# Fitting a nanobody to the putative hydrolase DJ90_1065

The target is DJ90_1065, a putative metal-dependent hydrolase from bacteria; the sequence used here may be one domain of it. The site combines a helix and its following loop, the C-terminal helix and tail, and a tyrosine near the N-terminus.

Target sequence: MDYRYPIGKFEFTGKISTAQREQWIREIETLPARMRQAVEGLSEDQLNLPYREGGWTLRQVVHHVADSHINAYTRFKLALTEDNPTIRPYFEDRWAELPDSMADIGVSLALLEALHQRWVILLKALSEADYERTFQHPESGTTTSLAYNLGTYAWHGNHHLAHITSLRTRLVL

Starting binder, a 113-residue nanobody (VHH): EVQLVESGGGVVQPGGSLRLSCVASRIISDDFMMAWYRQTPGNQRDWLATIVSDGRIHYADSVKGRFTVSRDNAKNTVYLQMNSLRPEDTALYYCRDVEKMYWGQGTLVTVSS

In silico complex, binder last:
């Protein structure tokens, strides 16, 4: 098993249907509760175990999902209010080493719940034309549609959830 | 097939010490995680400690400060040093190769006067 990509990488080709977007919105909507369930009952020492060799601790994974989804939410708003804006990437590995990534996970679990509530309200209200709006990555020059970015972050939440659940299975927790 | 063999169990008085060993029958390499568990009759196996390939070690609250894990890669062995033993530490002790999901057969520790 590939513990780094336990559900594989996100890939999607062709036109993104309304049904596909609705599925991804549902995945984003349920992620905070699924994340809370995945960490339920873990001790502080267990949260400090890495999910794979050379990987983040489970604690860092939880805080990373919050950091990542704050950035993703912001990029949605930028693309909806500006014409193909250039987004600012961030160094996720460096963010994961900052002192607040060592804090009680409850803070980021609560943050995800509130953030995803607002995010889902936005996502459900967007038109077809809104989902065709784009932003640009400065490093690659790649243009990303909001429809594709929706799928990316539905996958991203599931990806990191699987990091936690896979380790729990391997450690018999 | 690789087997893990625990040894070093026995009978000890409260306050005493024991050192358990876990040896692989073939290869115990730089495996990502090795872990110790214990089991009392009628209960699930309880996680006690984990040693990661990068040298980090994590302990359950119930044994922190009393138990120490170490590794000798030249001997393909992981150790559990148990100090200040109490009657509630009486259990069957297992090691696990977490990445390969292997269990040993267990070694019995009895703490009694």
């Amino acid at each position: 098993m590939d513990y780094r990509y336990p559900i594989g990488k996100f890939e999607f080709t062709g036109k993104i249907s309304t049904a596909q977007r609705e599925q991804w919105i549902r995945e984003i909507e349920t992620l905070p509760a699924r994340m809370r369930q995945a960490v339920e009952g873990l001790s502080e020492d267990q949260l400090n175990l890495p999910y794979r060799e050379g990987g983040w601790t489970l604690r860092q994974v939880v805080h990373h999902v919050a950091d990542s989804h704050i950035n993703a939410y912001t990029r949605f708003k930028l693309a909806l209010t500006e014409d193909n804006p250039t987004i600012r990437p961030y160094f996720e590995d460096r963010w994961a080493e900052l002192p607040d990534s060592m804090a009680d996970i409850g803070v980021s679990l609560a943050l995800l719940e509130a953030l995803h509530q607002r995010w889902v309200i936005l996502l459900k209200a967007l038109s077809e034309a809104d989902y065709e709006r784009t932003f640009q990555h400065p490093e690659s020059g790649t243009t990303t549609s909001l429809a594709y970015n929706l799928g990316t972050y539905a996958w991203h939440g599931n990806h990191h959830l699987a990091h936690i659940t896979s380790l729990r299975t391997r450690l018999v927790l | 097939e690789v087997q893990l063999v625990e040894s070093g169990g026995g009978v000890v008085q409260p306050g005493g010490s024991l050192r358990l060993s876990c040896v692989a029958s073939r290869i115990i390499s730089d495996d990502f995680m090795m872990a110790w568990y214990r089991q009392t009759p009628g209960n699930q196996r309880d996680w006690l400690a984990t040693i990661v390939s990068d040298g980090r070690i994590h302990y359950a609250d119930s044994v922190k400060g009393r138990f120490t894990v170490s590794r000798d890669n030249a001997k393909n062995t992981v150790y559990l040093q148990m100090n200040s033993l109490r009657p509630e530490d009486t259990a069957l002790y297992y090691c696990r190769d977490v990445e390969k999901m292997y269990w040993g057969q267990g070694t019995l520790v009895t703490v009694s006067s």

All structures and binding effects here are computed predictions, not experimental findings. Numbering runs sequentially along each chain rather than following an antibody scheme.

At the start, the binder's CDR1 and CDR2 loops meet the target between Asp45 and Glu53. CDR3 reaches target Tyr3, Arg170 and Leu171, while framework residues cover the tail. Each trial makes one substitution in the best design so far, called the reference.

## 1. M33W

Is M33W harmful or helpful to the complex? It is predicted to help. In CDR1, Met33 lies against target Leu49, Pro50, Leu167 and Leu171. Tryptophan keeps Pro50 and Leu167 and extends to Arg52 and Glu53, hydrogen-bonding to the latter. Nearby contacts rearrange: binder Trp47 takes up target Leu49, and the backbone of binder Ser53 bonds to target Glu53.

The broad indole ring probably suits a position that spans the target's loop and C-terminal helix. M33W enters the reference.

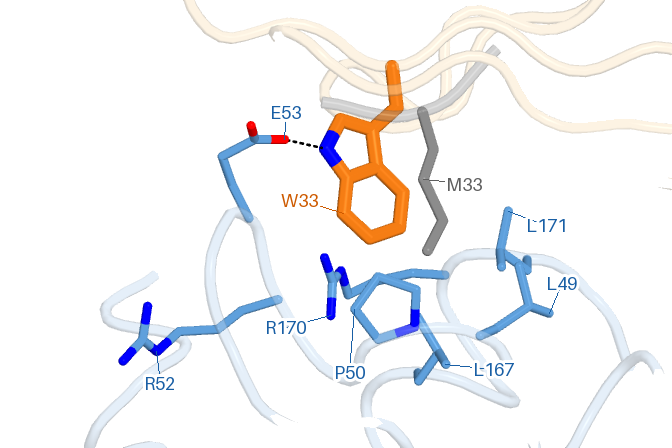
M33W, with the old side chain in gray, the new one in orange and target residues, including Pro50, Arg52, Glu53 and Leu167, in blue. Dashes in these pictures mark polar contacts in a single prediction; the text counts only contacts that most of the models share.

## 2. W33R

Should W33R go into an affinity-maturation round? No, it is predicted to undermine binding severely. Arginine might seem a natural partner for target Glu53, but the variant has no reliable modelled placement. Losing the ring and bringing positive charge near target Arg52 could both contribute. Trp33 stays.

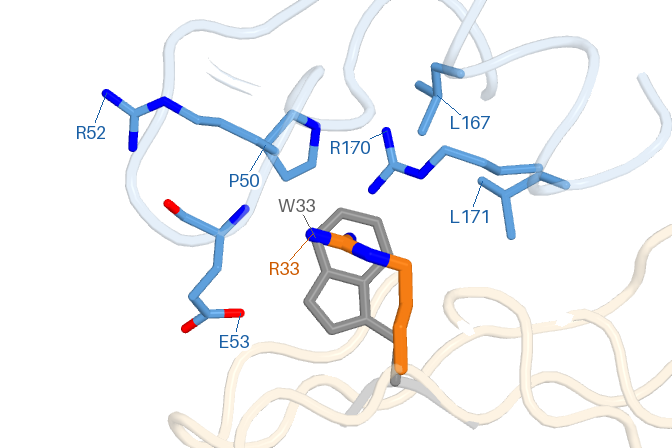
W33R laid onto the earlier design's pose, near target Pro50, Arg52, Glu53 and Leu167.

## 3. H58W

Is the H58W version a better binder than the reference? Yes, according to the prediction. His58 in CDR2 rests on target Leu49 and Pro50. Tryptophan keeps both contacts and adds a hydrogen bond to the backbone of target Asn48. Meanwhile, binder Val52 comes against target Glu53, and binder Trp33 loses its hydrogen bond there.

A larger, less polar ring plausibly covers the leucine and proline better. H58W is carried forward.

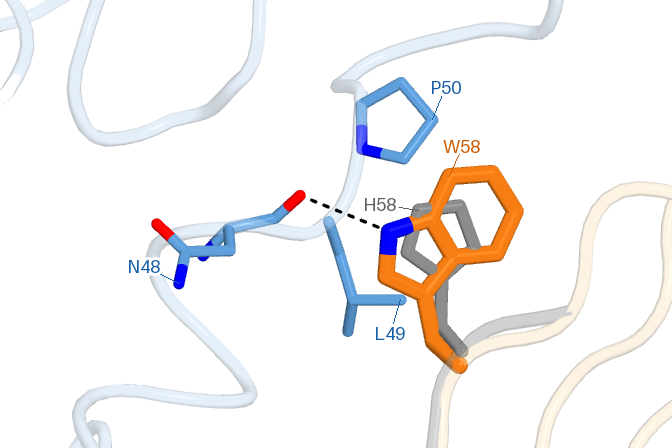
H58W beside target Asn48, Leu49 and Pro50.

## 4. A35V

Before A35V goes on an order sheet, does it hurt binding? No, its predicted effect is essentially neutral. Alanine and valine at this CDR1 position both only graze target Leu171, so the added carbons appear to find little to cover. Binder Arg96 loses contact with target Val172 at no evident cost. The reference keeps Ala35.

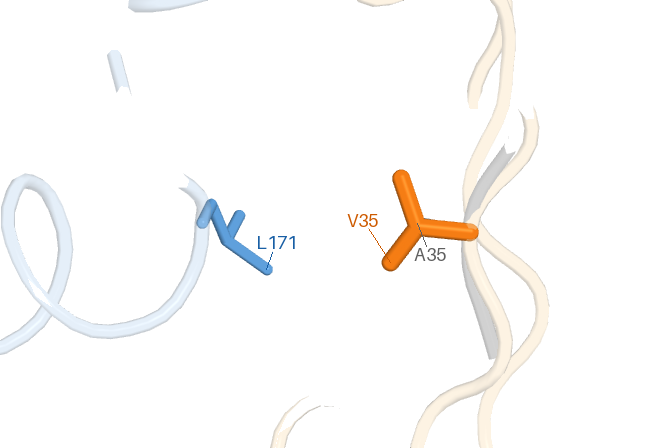
A35V beside target Leu171.

## 5. W58F

Does W58F favor or disfavor binding? It does neither in the prediction. Phenylalanine still covers target Leu49 and Pro50 but cannot hydrogen-bond to Asn48. This suggests that the nonpolar ring matters more than the bond, although binder Trp33 regains its hydrogen bond to target Glu53 and may compensate. Trp58 remains.

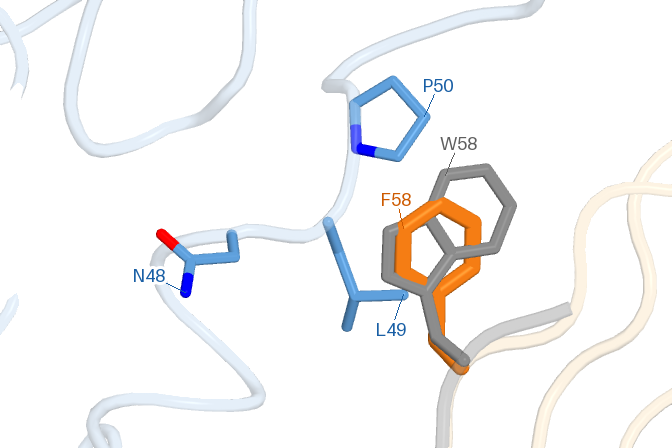
W58F beside target Asn48, Leu49 and Pro50.

## 6. D54A

Does D54A harm or help the complex? Neither; the computed result is about the same. Asp54 in CDR2 sits close to target Glu53, which is also negative, and alanine removes that pairing without apparent benefit. The hydrogen bond to Glu53 comes from the binder's backbone and survives the substitution. The reference keeps Asp54.

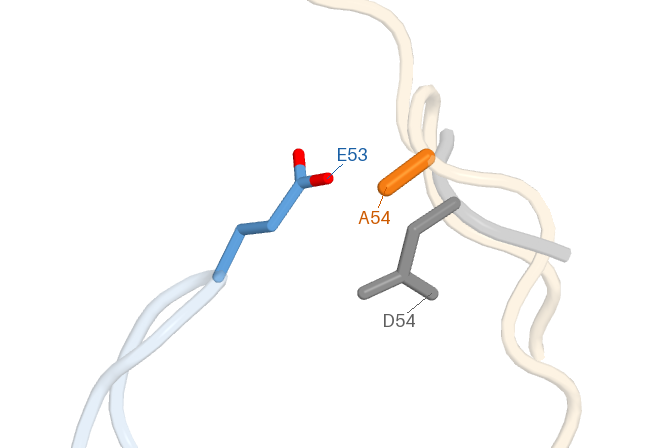
D54A beside target Glu53.

## 7. R96F

Does R96F belong in an affinity-maturation round? No, predicted binding is far worse. Arg96 in CDR3 hydrogen-bonds to the backbone of target Arg170 and leans on Val172. Phenylalanine preserves only the Val172 contact, and a new contact between binder Met101 and target Arg170 does not make up the difference.

Backbone carbonyls at the end of a helix often welcome a positively charged donor, which may explain the preference. Arg96 stays.

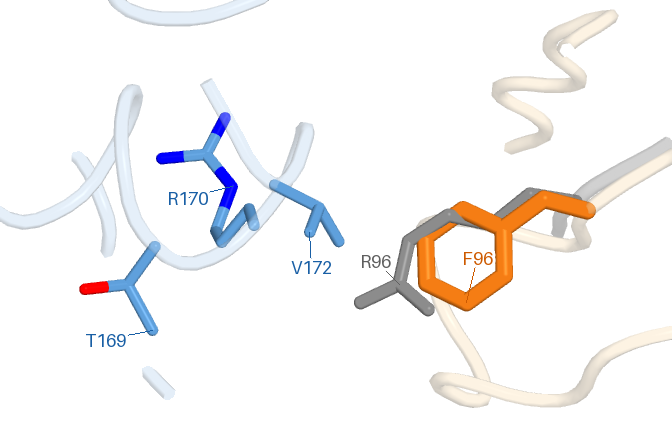
R96F beside target Thr169, Arg170 and Val172.

## 8. D54F

Would D54F make a better binder than the reference? No, it is predicted to make a much poorer one. Where Asp54 has a backbone hydrogen bond to target Glu53, the variant yields no trustworthy arrangement to inspect. Since alanine is tolerated, the ring's bulk is a likelier cause than the lost charge. D54F is set aside.

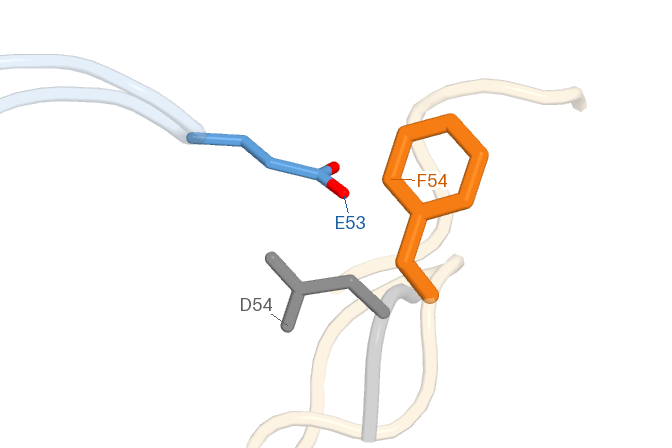
D54F beside target Glu53.

## 9. V52K

If we order V52K, should we expect binding to suffer? Yes, and heavily, by the prediction. Val52 in CDR2 sits against target Glu53. Lysine could in principle form a salt bridge there, yet the binder can no longer be placed with confidence. A long, charged chain may not fit where compact valine does. Val52 stays.

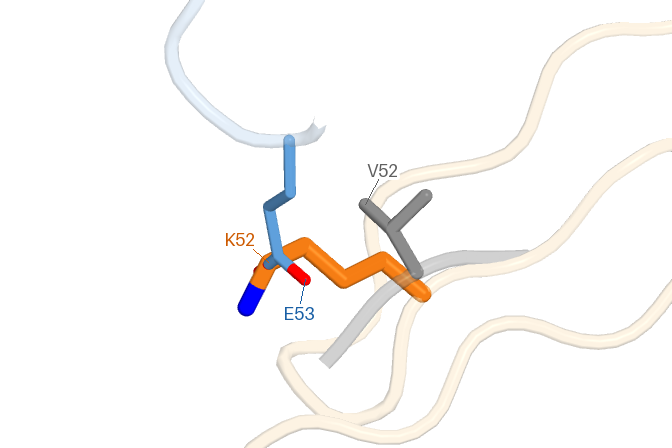
V52K laid onto the earlier design's pose, near target Glu53.

## 10. T50E

Does T50E work for or against binding? It is predicted to work strongly against it. Thr50 in CDR2 only brushes target Leu49 and Leu171, and the glutamate variant gives no dependable model of the complex. Putting a carboxylate beside two leucines probably strips away its water without offering a polar partner. The reference keeps Thr50.

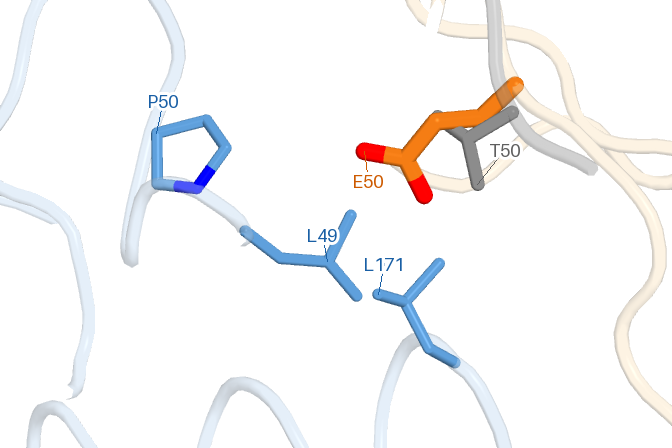
T50E beside target Leu49, Pro50 and Leu171.

## 11. W33N

Is W33N helpful or harmful? It is predicted to be very harmful. Trp33 now touches target Pro50, Arg52, Glu53, Leu167 and Leu171, whereas with asparagine the binder's position is uncertain. A short, polar amide presumably cannot span this largely nonpolar surface. Trp33 remains.

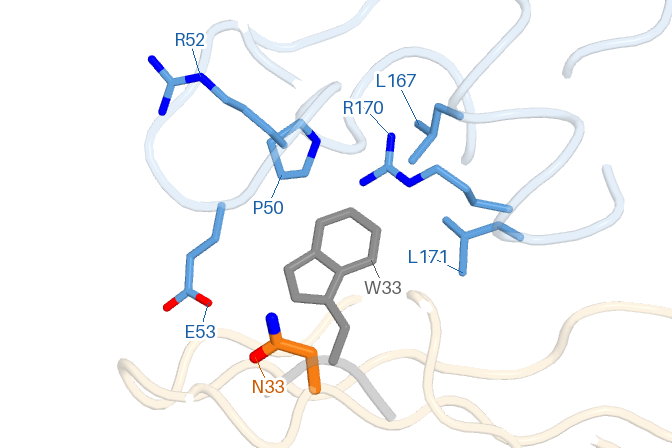
W33N laid onto the earlier design's pose, near target Pro50, Arg52, Glu53, Leu167 and Leu171.

## 12. V98T

Should V98T be included in affinity maturation? It is optional, as predicted binding is about unchanged. Threonine has nearly the same branched shape as valine, and at this CDR3 position both lie against target Arg170 and Leu171. Shape seems to count for more than the added hydroxyl. The reference keeps Val98.

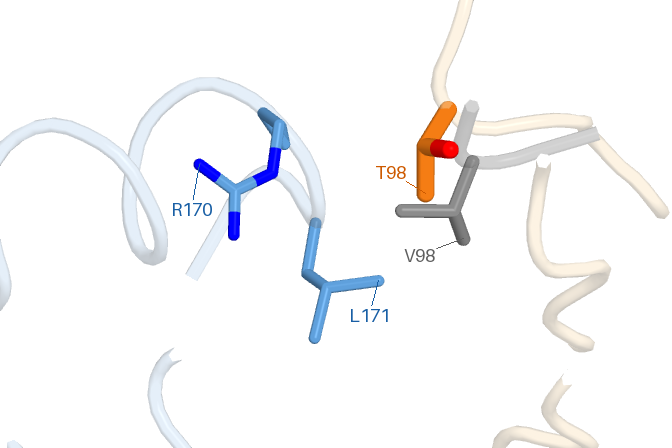
V98T beside target Arg170 and Leu171.

## 13. V52R

Does the V52R version outperform the reference? No, it is a poorer binder in the prediction. Valine's contact with target Glu53 disappears, arginine finds no consistent partner, and the binder adopts a different pose. As with lysine, a nearby opposite charge seems insufficient to accommodate a long side chain. Val52 stays.

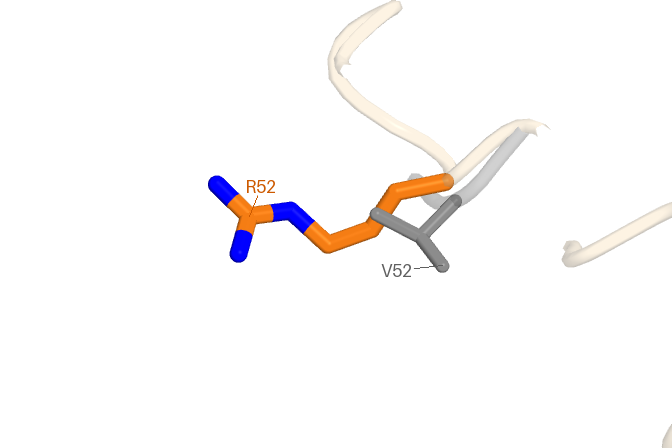
V52R, with the old binder laid onto the new pose and no target residue close enough to draw.

## 14. W33M

Before we order W33M, does restoring the starting residue hurt? Yes, predicted binding suffers. Of tryptophan's partners, methionine retains only target Arg52, and binder Asp54 loses its backbone bond to target Glu53. The setback is smaller than with arginine or asparagine, suggesting that hydrophobicity helps here and a broad ring helps more. Trp33 is retained.

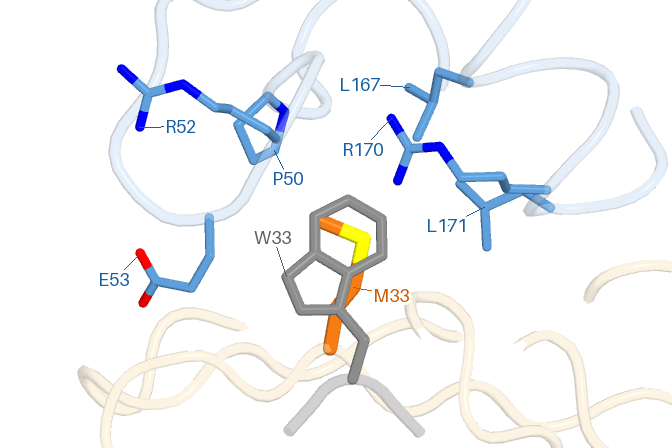
W33M beside target Pro50, Arg52, Glu53, Leu167 and Leu171.

## 15. V98P

Is binding favored or disfavored by V98P? It is predicted to be disfavored. Proline meets target Arg170 and Leu171 as valine does. Binder Arg96 loses target Val172, but that also happens with the neutral A35V, so the contacts do not explain the result. Proline may constrain the CDR3 backbone unfavorably. Val98 remains.

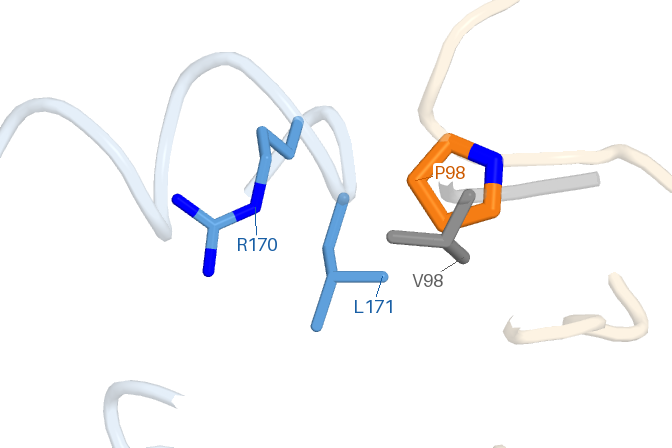
V98P beside target Arg170 and Leu171.

## 16. Y59R

Will Y59R harm the complex or help it? The prediction is that it helps. At this CDR2 position, tyrosine and arginine alike make only glancing contact with target Asp45. Across the interface, binder Met101 gains contact with target Arg170.

The local contacts offer no clear explanation. Positive charge might ease the closeness of target Asp45 and binder Asp61, but no salt bridge appears. Y59R joins the reference.

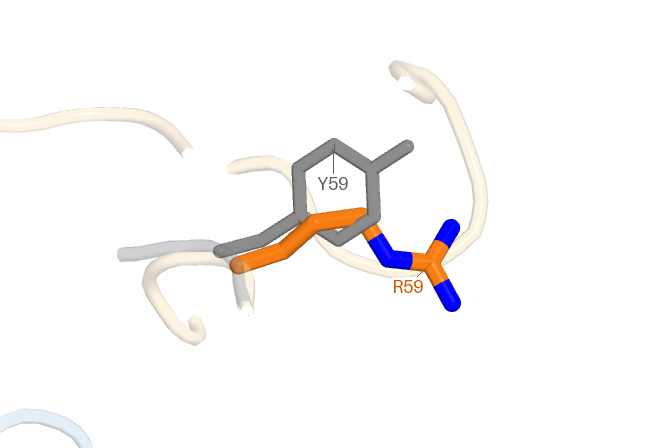
Y59R, with no target residue close enough to draw.

## 17. M101L

Is M101L worth taking into affinity maturation? No, it is expected to weaken binding. Both side chains reach target Arg170 from CDR3, so the contacts leave the difference unexplained. Flexible, unbranched methionine may follow the arginine's side chain more closely. Met101 stays.

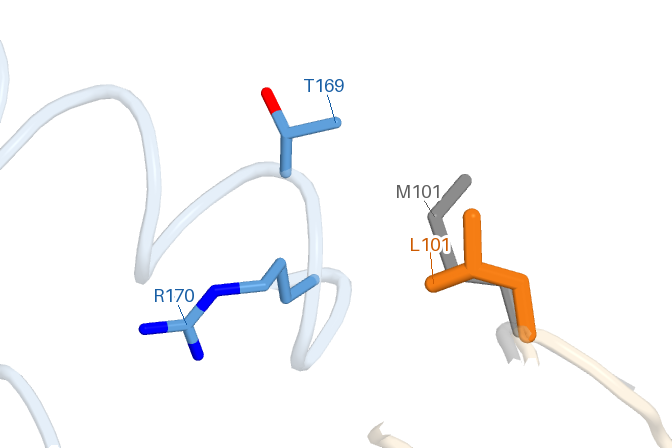
M101L beside target Thr169 and Arg170.

## 18. V52S

Is the V52S version a better binder than the reference? No, it is predicted to be poorer. Serine scarcely reaches target Glu53, against which valine rests. Binder Asp54 loses its backbone bond to that glutamate, although binder Trp33 gains a hydrogen bond to it. Taken with lysine and arginine, this suggests a need for compact, nonpolar bulk. Val52 is kept.

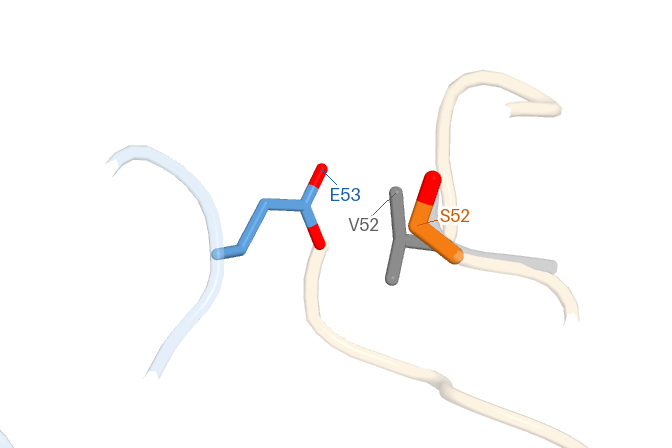
V52S beside target Glu53.

## The resulting design

The overall best design carries M33W, H58W and Y59R. It is predicted to be far better than the starting binder, with moderate confidence in its modelled interface.

Final sequence: EVQLVESGGGVVQPGGSLRLSCVASRIISDDFWMAWYRQTPGNQRDWLATIVSDGRIWRADSVKGRFTVSRDNAKNTVYLQMNSLRPEDTALYYCRDVEKMYWGQGTLVTVSS

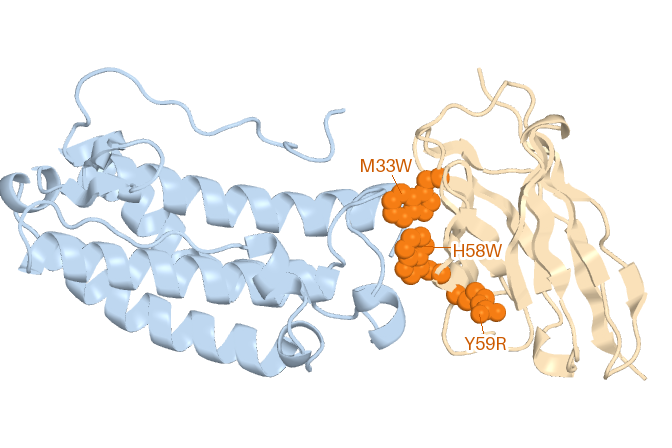
The whole final complex, with the target in pale blue, the binder in pale orange and the side chains from M33W, H58W and Y59R as orange spheres.

## What this target wants from a binder

The predictions favor aromatic cover around target Leu49 and Pro50. Binder position 33 does best with tryptophan, which links that loop to target Leu167, while position 58 accepts tryptophan or phenylalanine. Beside target Glu53, they favor valine at binder position 52 and a small residue at 54. Arginine is preferred to tyrosine at 59, for uncertain reasons.

At the target's C-terminal end, they favor binder Arg96 as a donor to the backbone, valine or threonine at 98, and methionine over leucine at 101. Binder Tyr37, Trp47 and Trp103 also contact this end, and binder Glu99 meets target Tyr3, though none of these is varied.

In the binder, the predictions argue against arginine or asparagine at 33, glutamate at 50, long basic residues or serine at 52, phenylalanine at 54 or 96, and proline at 98. Around target Glu53 in particular, they appear to favor a side chain that fits over one that merely carries the opposite charge.